# A helical minibinder for Cu-Zn superoxide dismutase

The target was a eukaryotic Cu-Zn superoxide dismutase.

Target sequence: MGAPNLRAVALIAGDSNVRGCLHFTQDTSGTTHVTGKISGLSPGFHGFHIHSFGDTTNGCNSTGPHFNPLNRVHGPPDEVERHAGDLGNIFAGPDGVAEISIKDKQIPLSGQYSILGRAVVVHGDPDDLGRGRGHKLSKSTGNAGARVGCGIIGLQSAVDPKL

Starting binder sequence: GEEQEKEDRKIAREYIDGLKLQFKLIMRHLASFIKWAKKVAKEGVKDPKKTIKHTKRYFKWLKKRIKKFRETLKNFLEFLKKVKKRLQ

Here is the predicted structure of the unmutated complex.
Amino acid sequence: MGAPNLRAVALIAGDSNVRGCLHFTQDTSGTTHVTGKISGLSPGFHGFHIHSFGDTTNGCNSTGPHFNPLNRVHGPPDEVERHAGDLGNIFAGPDGVAEISIKDKQIPLSGQYSILGRAVVVHGDPDDLGRGRGHKLSKSTGNAGARVGCGIIGLQSAVDPKL
Amino acid sequence: GEEQEKEDRKIAREYIDGLKLQFKLIMRHLASFIKWAKKVAKEGVKDPKKTIKHTKRYFKWLKKRIKKFRETLKNFLEFLKKVKKRLQ
């Protein structure tokens, strides 16, 4: 039986004018597609991660650590040794807009390791992908810095089509 | 010994990999800025305040990345000095 046809959404809010809307859809192979835009970012690369808790009671700071159910170290999304939530970097152009189009197999929308109810977080600095030897946080946060925007990942409602 | 030499090569490789990544990030950002600047030049400066703002933000980011690159280089040089001292 293939994975359920689940869809999720996260509204990004944060410091200053950071805003966005991200959509999560899982295909029949079990790959989750993350698409959308985040605006209000400083130009350049920004660490982009799923954090453990959809808890925004203290803004993005209450979302906890990277989602890491298998107790691994921080790494790039294309390696086995990574947190499940380690999605690498997104890139904002000079206009401060990052267009997101990510495919990943470790962020499912159902089952034991579901990301539903967790948070997606965009960081102020680039994720060093665990390759920051000599920089203390490389194997934990990727030295990505402050959490400048975040959103709770919730089930997307079924849109009532016009009949 | 052989084990220390293996560990030293591993650490050196990790520093080099980090420098390569940081350089890649700088180069991709520069390419994006150049593409944007070419578009502005072709279409004309329609909003000079916005153009100045984006240019300033780009160079602030670049400066921060260059600082990080220099710190990694400094740490790598310190590591090499430790290796040299061990071999003496």

Every verdict on binding came from a prediction of the interface, with structures and outcomes alike computed rather than measured.

## Contacts along the two helices

The first trial made the mutation His29→Ile in the binder's first helix, where the histidine lay against the target's Pro43, Gly44 and Phe91. The variant came out behind in the prediction, and the starting design remained the baseline, the best design so far. No reliable bound arrangement emerged, so its contacts were unknown. Isoleucine branches close to the backbone, and that shape may have fitted this patch poorly.

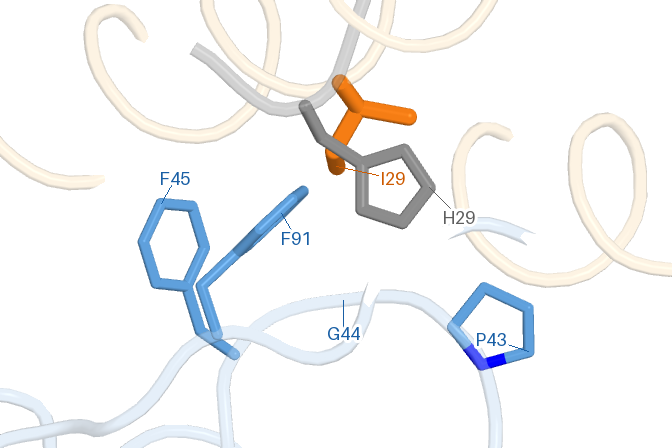
His29→Ile near the target's Pro43, Gly44, Phe45 and Phe91, with the old side chain gray, the new one orange and target residues blue. Here and below, any dashes link polar atoms that lie close in one sampled model; the text counts only contacts that most of the models share.

Trial 2, Leu21→Arg, replaced a leucine that rested on the target's loop residues Asp128, Leu129 and Arg131. The prediction put it behind the baseline and could not place the binder with confidence. Although arginine could in principle pair with the target's Asp128, it probably gave up a snug nonpolar fit and brought positive charge close to Arg131.

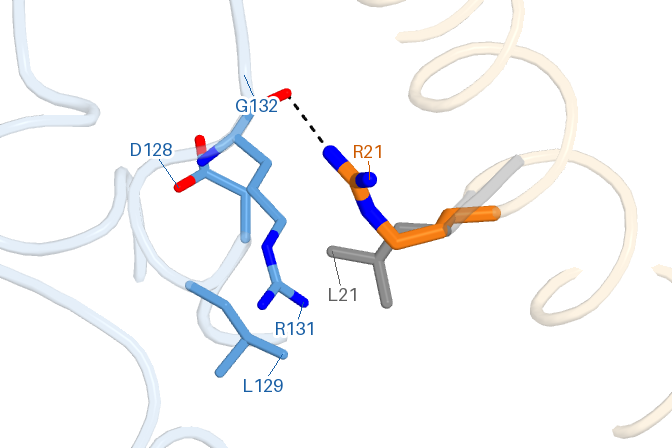
Leu21→Arg beside the target's Asp128, Leu129 and Arg131.

In the second helix, trial 3 tested Thr72→Val at a residue that hydrogen-bonded to the target's His135. This variant also fell behind in the prediction, without a trustworthy model of the complex. Valine has nearly the shape of threonine but carries a methyl in place of the hydroxyl, which suggested that the hydrogen bond mattered.

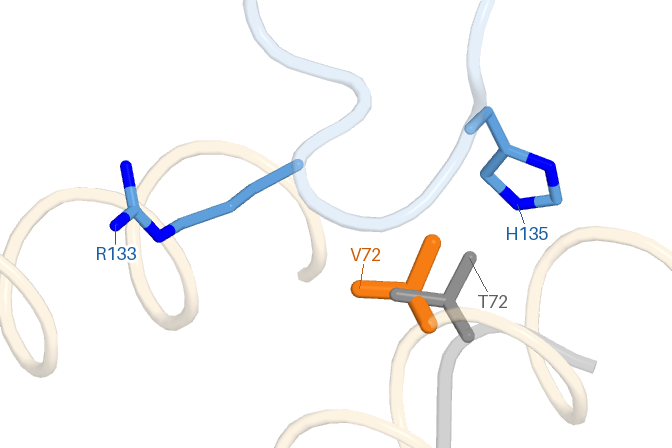
Thr72→Val with the target's Arg133 and His135.

Trial 4 introduced Arg28→Val in the first helix, where the arginine leaned on Phe45 in a strand of the target. It came out far ahead in the prediction and became the baseline. Valine kept the contact with Phe45, while the binder's Asp17 now met the target's Arg131 and its His54 met Pro43. The binder also lost the hydrogen bond from His54 to the target's Pro94 backbone, the contact from Trp61 to Gly44, and the salt bridge from Arg65 to Asp125. These exchanges did not readily explain so large a gain. Possibly a long, positively charged side chain had been costly to confine at this spot.

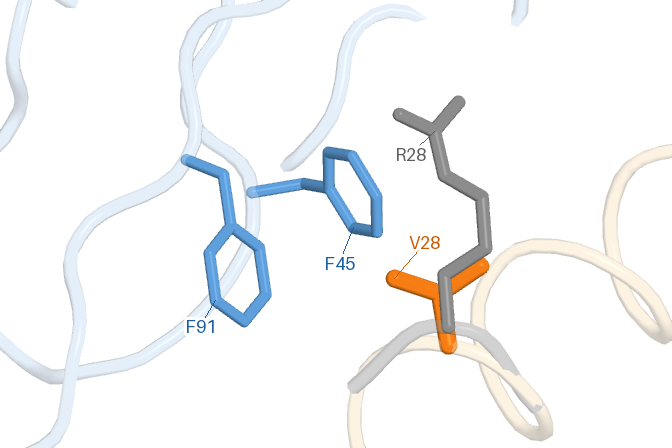
Arg28→Val next to the target's Phe45 and Phe91.

## The target loop from Asp125 to His135

The binder's Glu14 lay against the target's Arg133 and formed a salt bridge with it, and trial 5 made the mutation Glu14→Gly. In the prediction, the variant landed far behind the baseline that now carried Val28. Its bound position was uncertain. Glycine offers neither charge nor side-chain surface, and its flexibility tends to destabilize helices, so both the contact and the helix beneath it may have suffered.

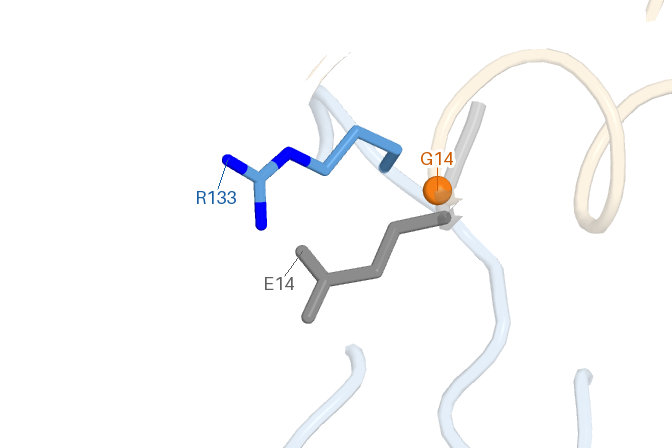
Glu14→Gly and the target's Arg133.

Trial 6 combined Gln22→Lys/Arg65→Gln. In the baseline, Gln22 had no consistent partner on the target, whereas Arg65 touched the target's Pro126. The pair came out far behind in the prediction and yielded no dependable complex. Removing a positive charge near the target's Asp125 was one plausible cause, although the baseline model lacked that salt bridge. The new lysine could also have been responsible, since neither mutation was tested alone.

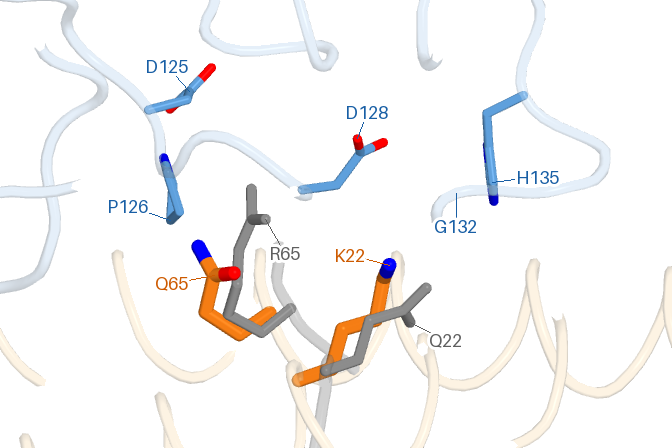
Gln22→Lys/Arg65→Gln with the target's Asp125, Pro126, Asp128 and His135.

Trial 7, Ile11→Leu, altered another binder residue that pressed against the target's Arg133. The prediction left this variant far behind, again with no clear placement of the binder. The two side chains have the same atoms and differ in where they branch, so the fit against the arginine may have depended on exact shape. A chemically conservative mutation can still be a large change at an interface.

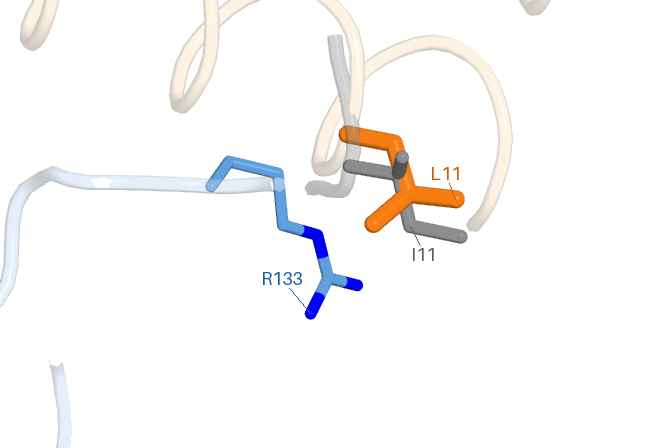
Ile11→Leu beside the target's Arg133.

## The surface around the target's Pro43 and Phe45

Trial 8 changed both helices through Leu25→Met/Trp61→Ser. Leu25 sat against the target's Phe45 and Pro126, while Trp61 only grazed those residues and Pro43. The combination came out ahead in the prediction, and both mutations joined Val28 in the baseline.

Met25 kept the leucine's partners, and Ser61 both touched the target's Pro43 and hydrogen-bonded to its backbone. Elsewhere, the binder's Val28 reached the target's Phe91, His54 touched Asp95, and Arg57 bonded to the backbone of Leu41. The target's Arg131 lost a backbone hydrogen bond with the binder's Gly18 and its contact with Leu21, and the binder's His29 slipped off Pro43. Replacing a bulky, poorly engaged tryptophan may have let the helices settle differently, but the credit could not be divided between the mutations.

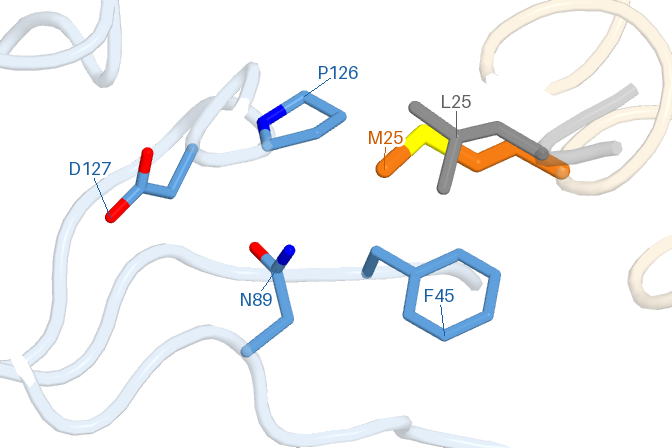
Leu25→Met among the target's Phe45, Asn89, Pro126 and Asp127.

Trial 9 tested His29→Met, at a histidine that by then rested only on the target's Gly44. The variant moved ahead in the prediction, and Met29 was carried forward. Methionine spanned the target's Pro43, Gly44 and Phe91, and the binder's Tyr58 also met Pro43, though Arg57 lost its bond to the target's Leu41. Isoleucine had fallen behind at this position, albeit on an earlier baseline, so nonpolar character alone seemed insufficient. The likelier advantage was a flexible, unbranched chain that could lie across the patch.

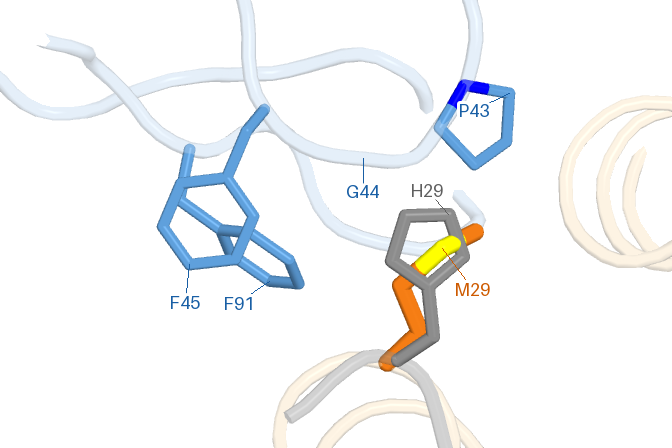
His29→Met with the target's Pro43, Gly44, Phe45 and Phe91.

## The edge beside the target's His135

Trial 10 made the mutation Glu71→Ile in the second helix, where the glutamate just brushed the target's His135. The prediction placed it about level with the baseline, and it was not kept. Isoleucine made equally slight contact, and the binder's Lys68 lost a hydrogen bond to His135. Position 71 probably sat too far out for added nonpolar surface to be usefully buried.

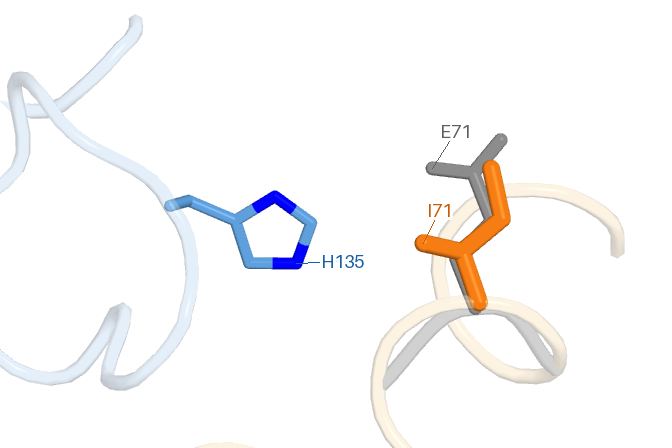
Glu71→Ile near the target's His135.

## The target's Phe45 and the surrounding prolines

In trial 11, Met25→Phe replaced the binder's methionine lying against the target's Phe45 and Pro126. The variant came out neither ahead nor behind in the prediction, so Met25 stayed. Phenylalanine touched the same residues, and an aromatic ring apparently added little to what methionine already supplied.

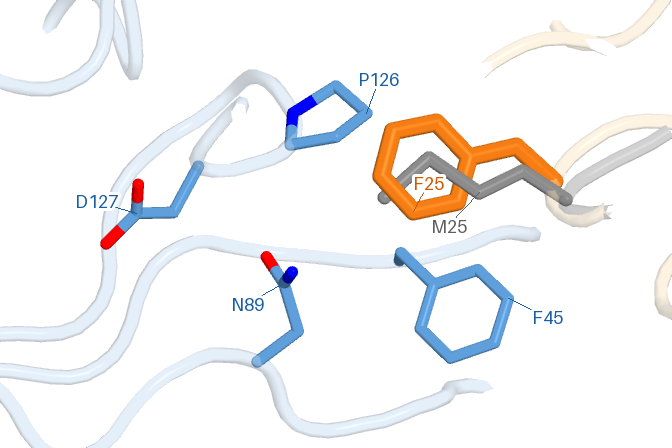
Met25→Phe among the target's Phe45, Asn89, Pro126 and Asp127.

Trial 12, Lys24→Met, changed the neighboring binder residue, which had no persistent contact with the target. Predicted binding was essentially unchanged, and the baseline kept its lysine. Methionine only skimmed the target's Phe45, probably too lightly for its nonpolar character to count.

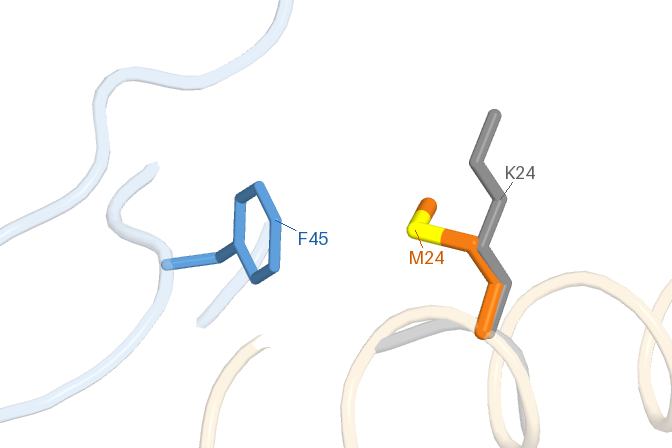
Lys24→Met and the target's Phe45.

Trial 13 paired Phe33→Tyr/Arg57→Glu. The binder's Phe33 made glancing contact with the target's Pro94, and Arg57 lay along the target's Pro43. The pair roughly tied with the baseline in the prediction, and neither was retained. Tyr33 sat more fully on Pro94, while Glu57 preserved the Pro43 contact despite the reversed charge. That contact likely relied on the carbon stem that arginine and glutamate share, although opposing effects of the two mutations could have cancelled.

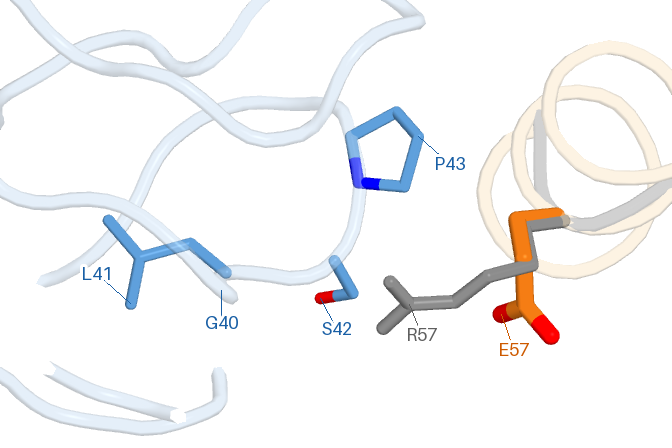
Arg57→Glu beside the target's Gly40, Leu41, Ser42 and Pro43.

Trial 14 tried Met25→Gln at the binder position facing the target's Phe45 and Pro126. It finished about even in the prediction, leaving the baseline as it was. Glutamine kept the contact with Phe45 but not with Pro126. With methionine, phenylalanine and glutamine all faring alike, position 25 appeared tolerant, and its contact with Pro126 seemed dispensable.

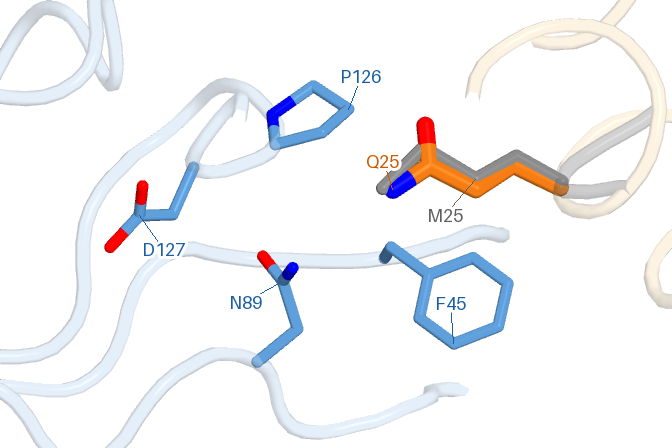
Met25→Gln with the target's Phe45, Asn89, Pro126 and Asp127.

In trial 15, Ser61→Thr altered the serine that touched the target's Pro43 and hydrogen-bonded to its backbone. The prediction scarcely separated the variant from the baseline, and serine remained. Threonine still touched Pro43 but without the hydrogen bond. The binder's Asp17 met the target's Arg131 and Arg57 bonded to the Leu41 backbone, while Lys68 lost its bond to the target's His135. The serine's hydrogen bond therefore seemed either modest in value or replaceable by contacts elsewhere.

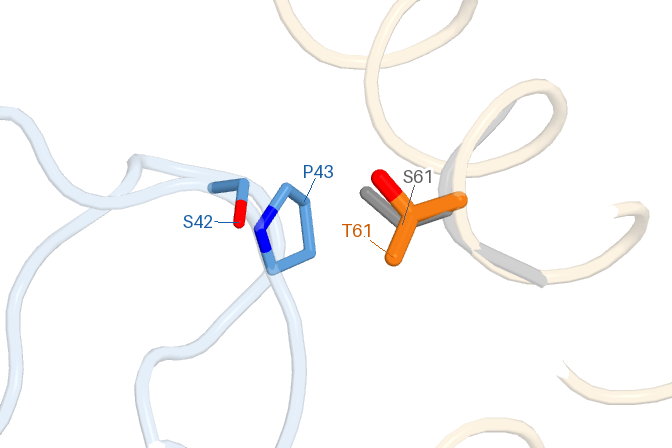
Ser61→Thr next to the target's Ser42 and Pro43.

Trial 16 combined Val28→Glu/Phe33→Asn. Val28 rested on the target's Phe45 and Phe91, and Phe33 only just reached the target's Pro94. The variant came out about level in the prediction and was not adopted. Glu28 touched both aromatic rings, Asn33 stayed marginal, and the binder's Met29 lost contact with Phe91. Unless Asn33 masked a cost, position 28 did not require a nonpolar residue. The gain in trial 4 may thus have owed more to removing arginine's length or positive charge than to valine itself.

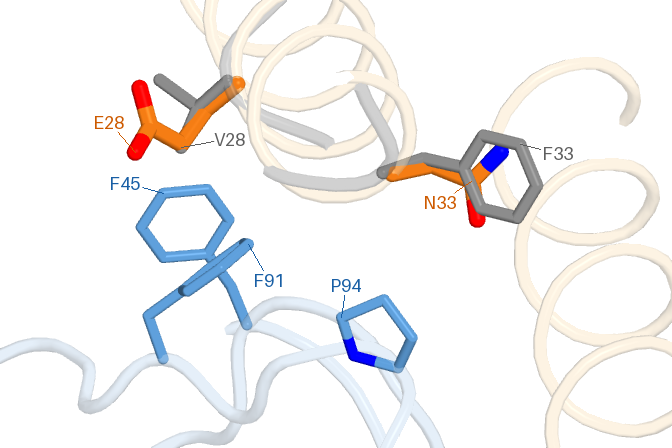
Val28→Glu/Phe33→Asn with the target's Phe45, Phe91 and Pro94.

## The whole interface

The best design overall was the baseline set in trial 9. It carried Leu25→Met/Arg28→Val/His29→Met/Trp61→Ser, came out far ahead of the start in the prediction, and had a confidently modelled interface.

Final binder sequence: GEEQEKEDRKIAREYIDGLKLQFKMIMVMLASFIKWAKKVAKEGVKDPKKTIKHTKRYFKSLKKRIKKFRETLKNFLEFLKKVKKRLQ

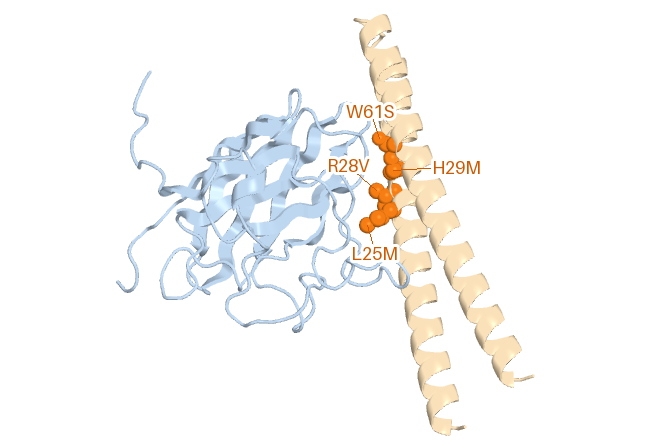
The final complex, with the target pale blue, the binder pale orange and the side chains that differ from the start as orange spheres.

Along the target loop from Asp125 to His135, the predictions favored keeping the binder's Ile11 and the negatively charged Glu14 against Arg133, the nonpolar Leu21 against Asp128 and Leu129, and the hydroxyl of Thr72 at His135. The binder's Lys64 and Arg65 both formed salt bridges with Asp125 in the final model, although neither was tested alone. Its Tyr15, Ser32, Trp36, His54, Tyr58 and Lys68 also contacted the target but were never varied.

Around the target's Pro43, Phe45 and Phe91, the predictions favored a flexible, unbranched methionine at binder position 29 and something shorter than arginine, without its positive charge, at 28. A small serine or threonine suited position 61, though the benefit was seen only alongside Met25. Position 25 accepted varied side chains that reached Phe45, and the mutations tried at 24, 33, 57 and 71 made little difference. The choices to avoid, as far as the predictions went, were leucine at 11, glycine at 14, arginine at 21 or 28, isoleucine at 29, valine at 72, and lysine at 22 together with glutamine at 65.